A minibinder against a Spirochaetota PAS domain

The target is a PAS fold-3 domain-containing protein from a Spirochaetota bacterium, possibly just one domain of it.

Target sequence: MVKKTHNIKIQVEDRKKPGAPVYASFMDSLSGMVYMCEGSYPWAMKSVSGGCLGLTGYPTSALVEDRKVSFRGLIIPDDKNYVNEKIRFAIKQGSPFEVVYRLRDINGNEKWVLEKGKGVYSVTGELESIEGFVTDEGCGSRKKN

The starting binder has 63 residues and two main helices: MSALRELLDALFELLTEFFRRLRANSKDKRSDDDFDEAFEELFEENGGEFEELYERYQREQQQ

Backbone model:
């Protein structure tokens, strides 16, 4: 039964997670979020997907609209400089970045995450934003590359 | 693990296209719920390969 385009909100008996968009089902399995953030340091989040709740314990409004919590502020202190350097290097090179680091969620639990992102540049070469995703590694081991 | 890597790479490509469309459409981001729905629409348009990768990933998690 193909009802995704016309009846997606009503027909949920597919082999996929009932009632959930394919995107949401995938992000749930990885505990991940999609984001777009400001191009200037400290790269405040402009948009995040609802998966941020499962990843960080904070709702999207806390990270974006009210900015009561900085996503980059959740990175454990020992990893912050490493992450910042990896991002800045990639932006300078005009290349995507991939970095593994630890963040602390709302409950105080540390978790390893993988972030992959890239800069978006104006026609004059100015960095306008960074877009990417962050996902739980799921292994709990320490990994730095 | 290779299925996870391929899936993450496919996600990154779809993400790139998603934000490109948002910038081009000038409707810009709406509420966070609308964000997820808009991204799902992109997945349905382009997601056959993604769905196949996702199913393979799920099978690998069962090993």
């Amino acid at each position: 039964m193909v009802k995704k385009t016309h009846n997606i909100k009503i027909q949920v008996e597919d082999r996929k997670k009932p009632g959930a968009p394919v995107y949401a089902s995938f992000m749930d399995s990885l505990s991940g979020m999609v984001y777009m953030c400001e191009g200037s340091y400290p790269w405040a989040m402009k948009s995040v997907s609802g998966g941020c709740l499962g990843l960080t314990g904070y709702p999207t409004s806390a990270l974006v609209e009210d900015r009561k919590v900085s996503f980059r502020g959740l990175i454990i202190p020992d990893d912050k400089n490493y992450v910042n350097e990896k991002i800045r290097f990639a932006i300078k090179q005009g290349s995507p970045f991939e970095v593994v680091y630890r963040l602390r969620d709302i409950n105080g639990n540390e978790k390893w995450v993988l972030e992959k992102g890239k800069g978006v540049y104006s026609v004059t070469g100015e960095l306008e934003s960074i877009e990417g995703f962050v996902t739980d590694e799921g292994c709990g081991s320490r990994k730095k590359n | 693990m290779s299925a996870l890597r391929e899936l993450l790479d496919a996600l990154f490509e779809l993400l790139t296209e998603f934000f490109r469309r948002l910038r081009a459409n000038s409707k810009d981001k709406r509420s966070d719920d609308d964000f997820d729905e808009a991204f799902e629409e992109l997945f349905e348009e382009n997601g056959g390969e993604f769905e196949e990768l996702y199913e393979r990933y799920q099978r690998e998690q069962q090993q």

The site combines a stretch of β-sheet with a neighboring loop and helix. Binder helix 1 lies across target V34, G132 and F133, with E98, K116, K118 and E131 supplying charges alongside. Helix 2 reaches from target S47 and G50 to the V22–F26 segment. All structures and binding outcomes here are computed, and none has been measured. Each round modifies the parent sequence, meaning the best design so far, and substitutions always refer to the binder.

1. The L8S/F12L variant's engagement with the target likely fades. In the parent, L8 rests on target F133, while F12 spans P96, K116–K118 and F133. Both substitutions remove hydrophobic bulk from the same helix face, which may be why the variant finds no reliable pose.

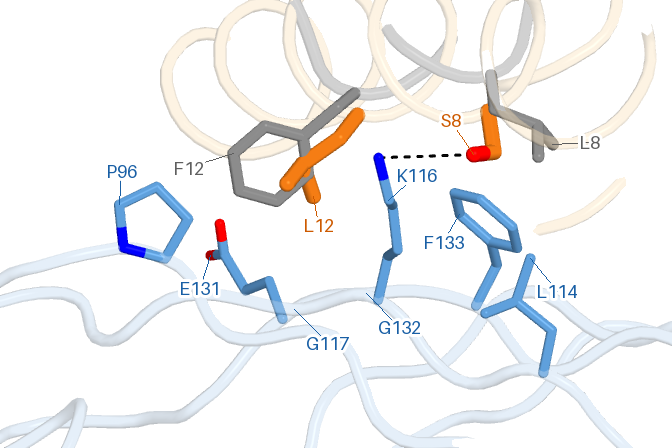
L8S/F12L near target P96, K116 and F133, with old side chains gray, new ones orange and target residues blue. The close-ups each come from a single predicted structure, whose polar contacts are dashed; the text goes by what most predictions agree on, which may be fewer bonds.

2. Per the model, T16Q/E55Q probably leaves recognition of the target intact. Q16 lies against target K118, as threonine did, and adds a hydrogen bond to it, though an exposed bond competing with water may be worth little. Position 55 makes no lasting contact either way. The parent stays.

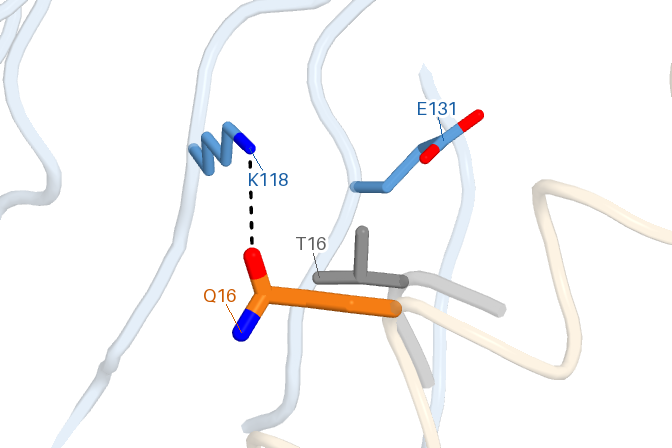
T16Q beside target K118 and E131.

3. Predicted binding strength for K29P/Y54L seems level with the parent sequence. The loop proline only grazes target S47, where lysine had no stable partner, and binder L15 picks up F133. L54 covers target S25 and F26 as tyrosine did, suggesting the ring is dispensable. Neither substitution is kept.

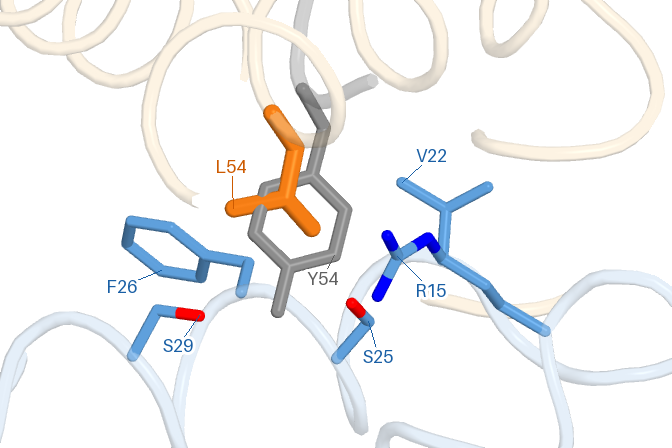
Y54L with target V22, S25, F26 and S29.

4. When R5M/F39W is introduced, the complex is predicted to be weaker, with no dependable placement of the binder. Methionine cannot form R5's salt bridge to target E98, and tryptophan puts a larger ring where F39 meets target Y23. Lost charge pairing or crowding could each be responsible.

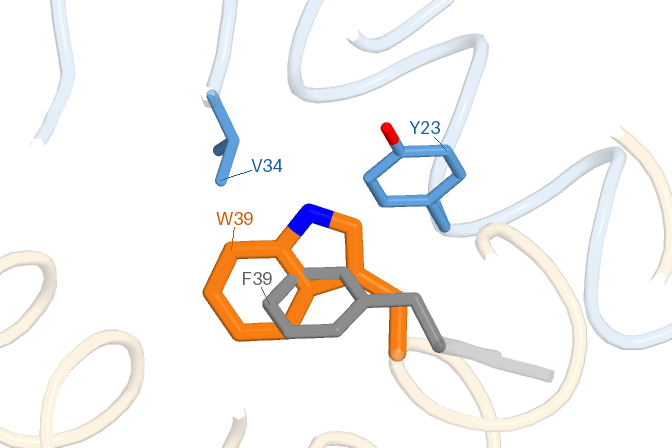
F39W near target Y23 and V34.

5. If T16L/F39Y is tested, it should come out about even with the parent. L16 keeps the contact with target K118, and Y39 reaches target N7 and M27 as well as Y23. The binder shifts, bringing Y54 onto target S29 but separating L7, F12 and L15 from target F26, P96 and G132, respectively. Gains and losses may cancel, and the parent is unchanged.

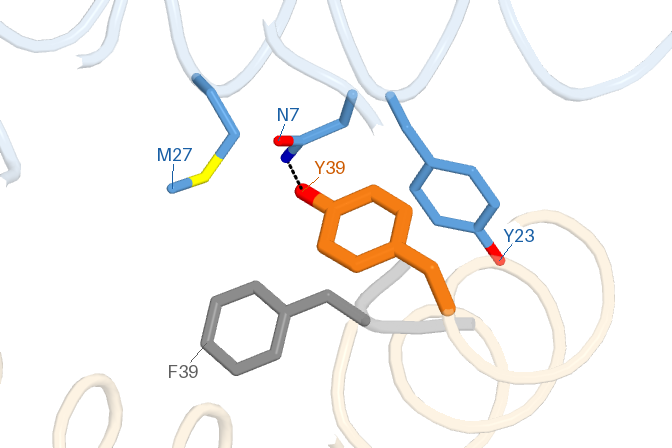
F39Y with target N7, Y23 and M27, the old binder laid onto the new pose.

6. Consider F12R/F43V, which is predicted to worsen binding and yields no convincing pose. Arginine puts a positive charge where F12 lay against target K116 and K118, a plausible source of repulsion. Valine also shortens the side chain that covered target V22 and Y23, so the blame cannot be divided.

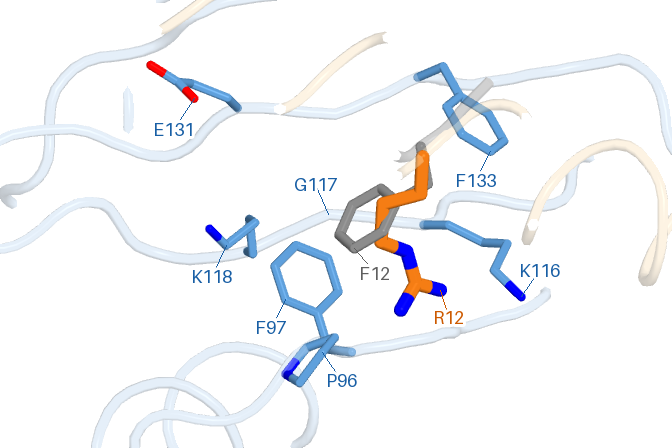
F12R near target P96, K116, K118 and F133.

7. The L15V/Y54E variant's engagement likely intensifies. V15 retains leucine's contacts with target V34 and G132. E54 still touches target F26 and now hydrogen-bonds to S25 and S29, whose hydroxyls suit a carboxylate. The binder resettles with F39 on target V34 and F43 on F26, although R5 approaches the like-charged K116. Either substitution could drive the gain, and both enter the parent sequence.

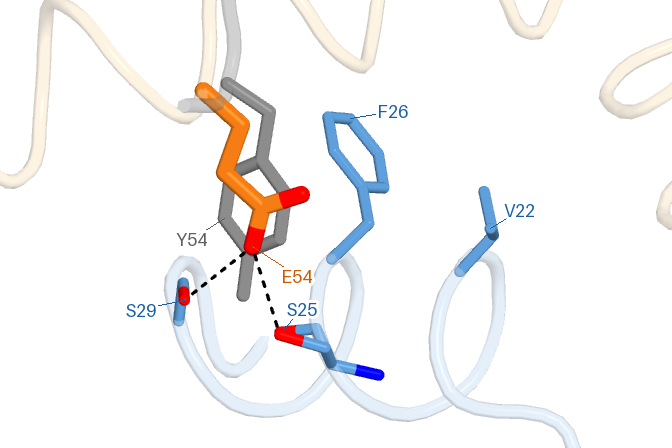
Y54E with target S25, F26 and S29, the old binder laid onto the new pose.

8. Per the model, T16L/R30T probably enhances recognition. Leucine replaces threonine against target K118, whose aliphatic stem suits it. Binder position 30, in the loop, stays clear of the target, and F12 loses K118. The contacts do not explain the gain, particularly as T16L belonged to a neutral pair in round 5. Both are carried forward.

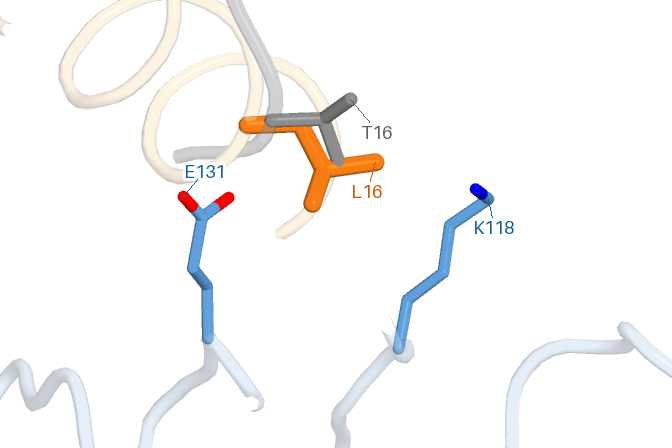
T16L beside target K118 and E131.

9. Computed binding strength for F35Y/E54K seems lower than for the parent. Binder F35 sat against target S47, V48 and S49, whereas tyrosine merely brushes S47, perhaps for lack of room for its hydroxyl. K54 touches target F26 but forfeits the hydrogen bonds to S25 and S29. The pose moves and V15 leaves target F133.

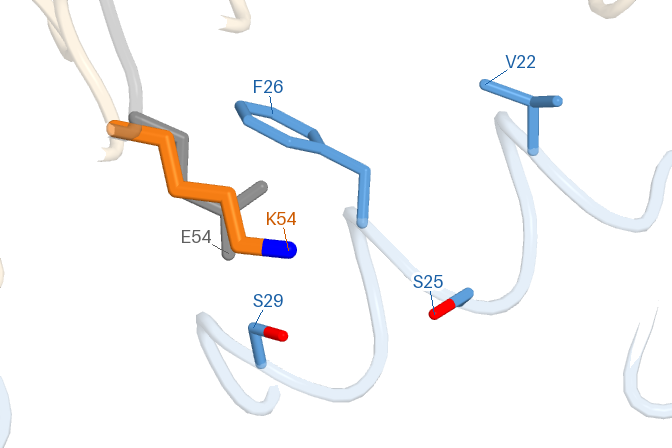
E54K with target S25, F26 and S29.

10. When R23M/D32T is introduced, the modelled complex is weaker. Binder M23 loses both arginine's salt bridge to target E131 and its packing on V120. T32 preserves aspartate's hydrogen bond and packing with target T60 while removing a negative charge near E65, and in the shifted pose L8 gains target L114. The lost arginine is the likelier cause, though it is not isolated.

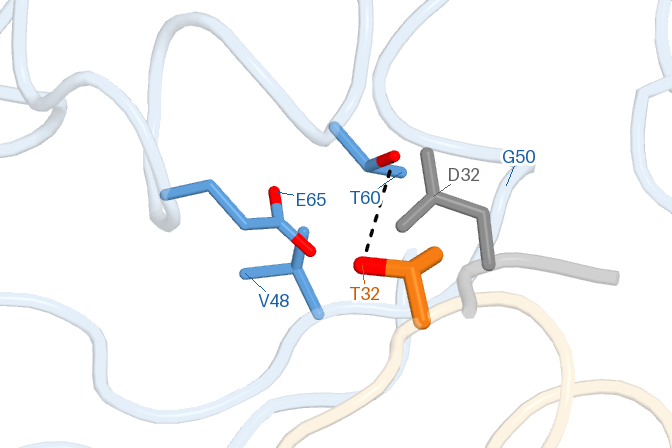
D32T near target G50, T60 and E65.

11. If F12L/G47A is tested, it should come out ahead of the parent. L12 holds target P96, K116 and G117 but releases F133, while L8 gains L114. Binder V15 loses target F133, R23 loses V120, and D32 moves away from the like-charged E65. A47 gives up glycine's faint touch on target V22 but may stabilize helix 2. Both are kept. F12L's success in this pair casts suspicion on L8S in round 1, although the parent differed then.

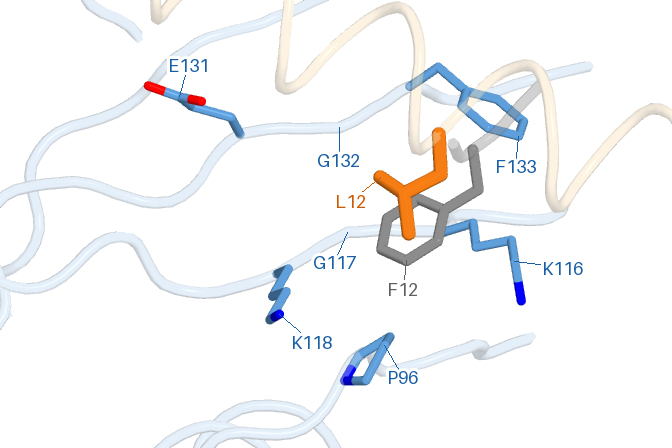
F12L with target P96, K116, G117 and F133.

12. Consider L11Q/D32S, which is expected to improve binding. Q11 keeps leucine's contact with target F133 and adds L30, so a long polar side chain apparently fits beside these hydrophobic residues. S32 lightly touches target T60, where aspartate no longer had a steady contact. The binder shifts and V15 regains target F133. The pair joins the parent sequence, with the credit unresolved.

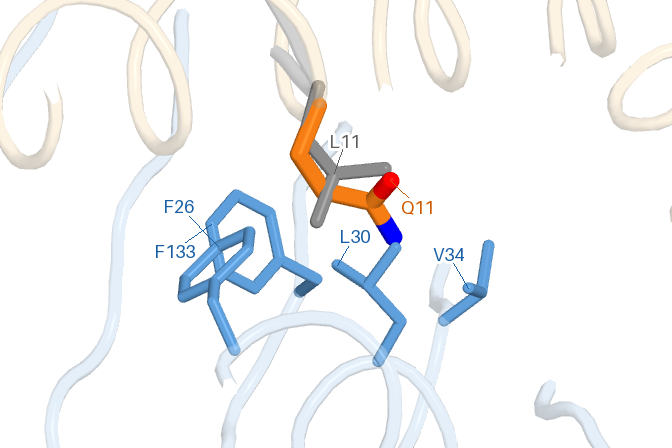
L11Q with target F26, L30, V34 and F133.

13. The L7K/L14I variant's engagement likely fades sharply. L7 lay on target F26, and lysine, a poorer hydrophobic partner, makes no stable contact. I14 now reaches F26, whereas L14 was off the interface. In the altered pose, F39 and F43 pick up target Y23 and V22 while V15 loses F133, and the new contacts apparently fail to compensate.

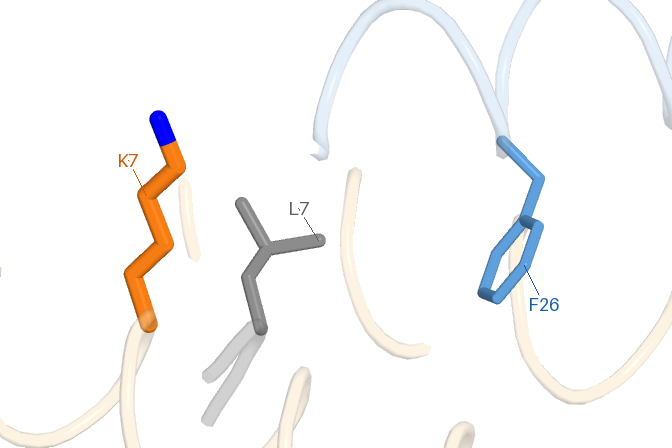
L7K beside target F26.

14. Per the model, L8S/E54F probably impairs recognition severely. L8 was nestled among target F26, L114, K116 and F133, while serine keeps only K116, with a hydrogen bond. F54 lies on target V22, S25 and F26 but gives up M27 and cannot reproduce glutamate's hydrogen bonds to S25 and the F26 backbone. The binder moves and L12 loses target P96. Each substitution seems to put the wrong chemistry on its patch.

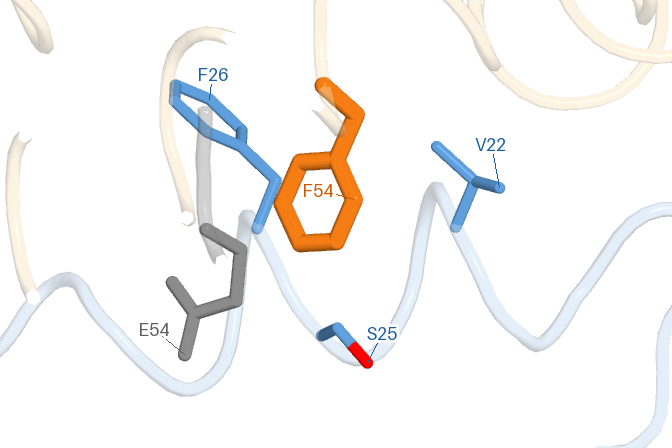
E54F with target V22, S25 and F26, the old binder laid onto the new pose.

15. Predicted binding strength for L14I/K29A seems far below the parent's. Neither position contacts the target steadily before or after, yet the pose shifts and E54 loses its hydrogen bond to target S25. Direct contacts explain little. L14I also featured in round 13, so its β-branched side chain may disturb the binder's own helix packing.

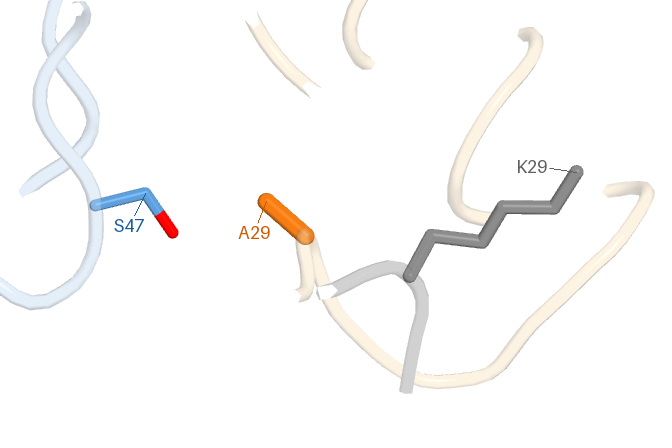
K29A near target S47, the old binder laid onto the new pose.

16. When L7E/V15R is introduced, the predicted complex is much weaker and has no trustworthy pose. L7 covered target F26, and V15 sat on V34, G132 and F133. Both substitutions bring charge to nonpolar surfaces, where shedding water is probably costly.

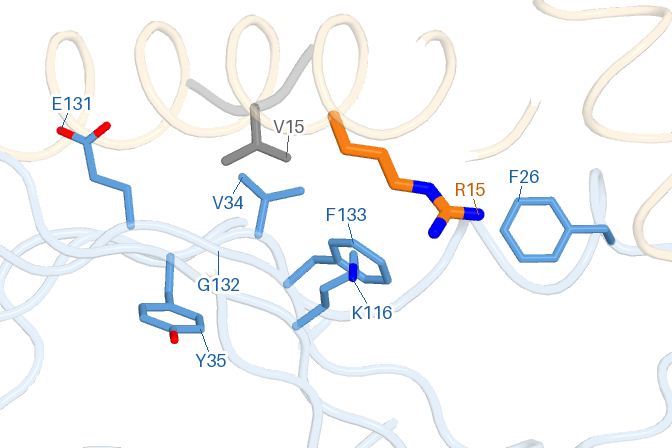
V15R near target V34, G132 and F133, the variant laid onto the earlier design's pose.

The best design comes from round 12 and carries L11Q/F12L/L15V/T16L/R30T/D32S/G47A/Y54E. It is predicted to bind far better than the start, with a confidently modelled interface.

Final sequence: MSALRELLDAQLELVLEFFRRLRANSKDKTSSDDFDEAFEELFEENAGEFEELEERYQREQQQ

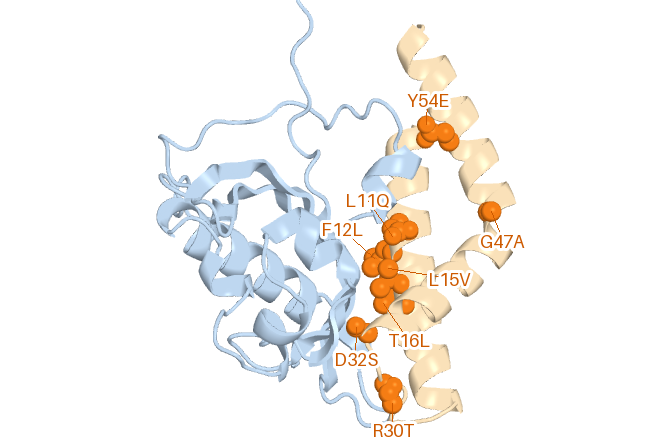
The final complex, with the target pale blue, the binder pale orange and side chains that differ from the start as orange spheres.

The predictions favor a largely nonpolar helix 1 face: L4 and L7 on target F26, L8 between F26, L114, K116 and F133, L12 on P96 and G117, and V15 and F19 around V34. Moderate aliphatic side chains suffice at binder positions 12 and 15, glutamine fits at 11, and leucine suits 16 against target K118. Flanking salt bridges join binder R5, D9 and R23 to target E98, K116 and E131, respectively.

On helix 2, the models favor phenylalanines: F35 on target S47–S49, F39 on V34, and F43 and F50 on M27 and L30. Hydrogen-bonding side chains complete the interface, with binder E54 engaging target S25 and the F26 backbone, and D36, Y57 and Q58 reaching the backbone of target G50, Y23 and A24.

Since substitutions came in pairs, the cautions are inferences. The predictions argue against charge at binder positions 7, 12 and 15, serine at 8, isoleucine at 14, larger rings than phenylalanine at 35, removing R5 or R23, and replacing E54 with lysine or phenylalanine.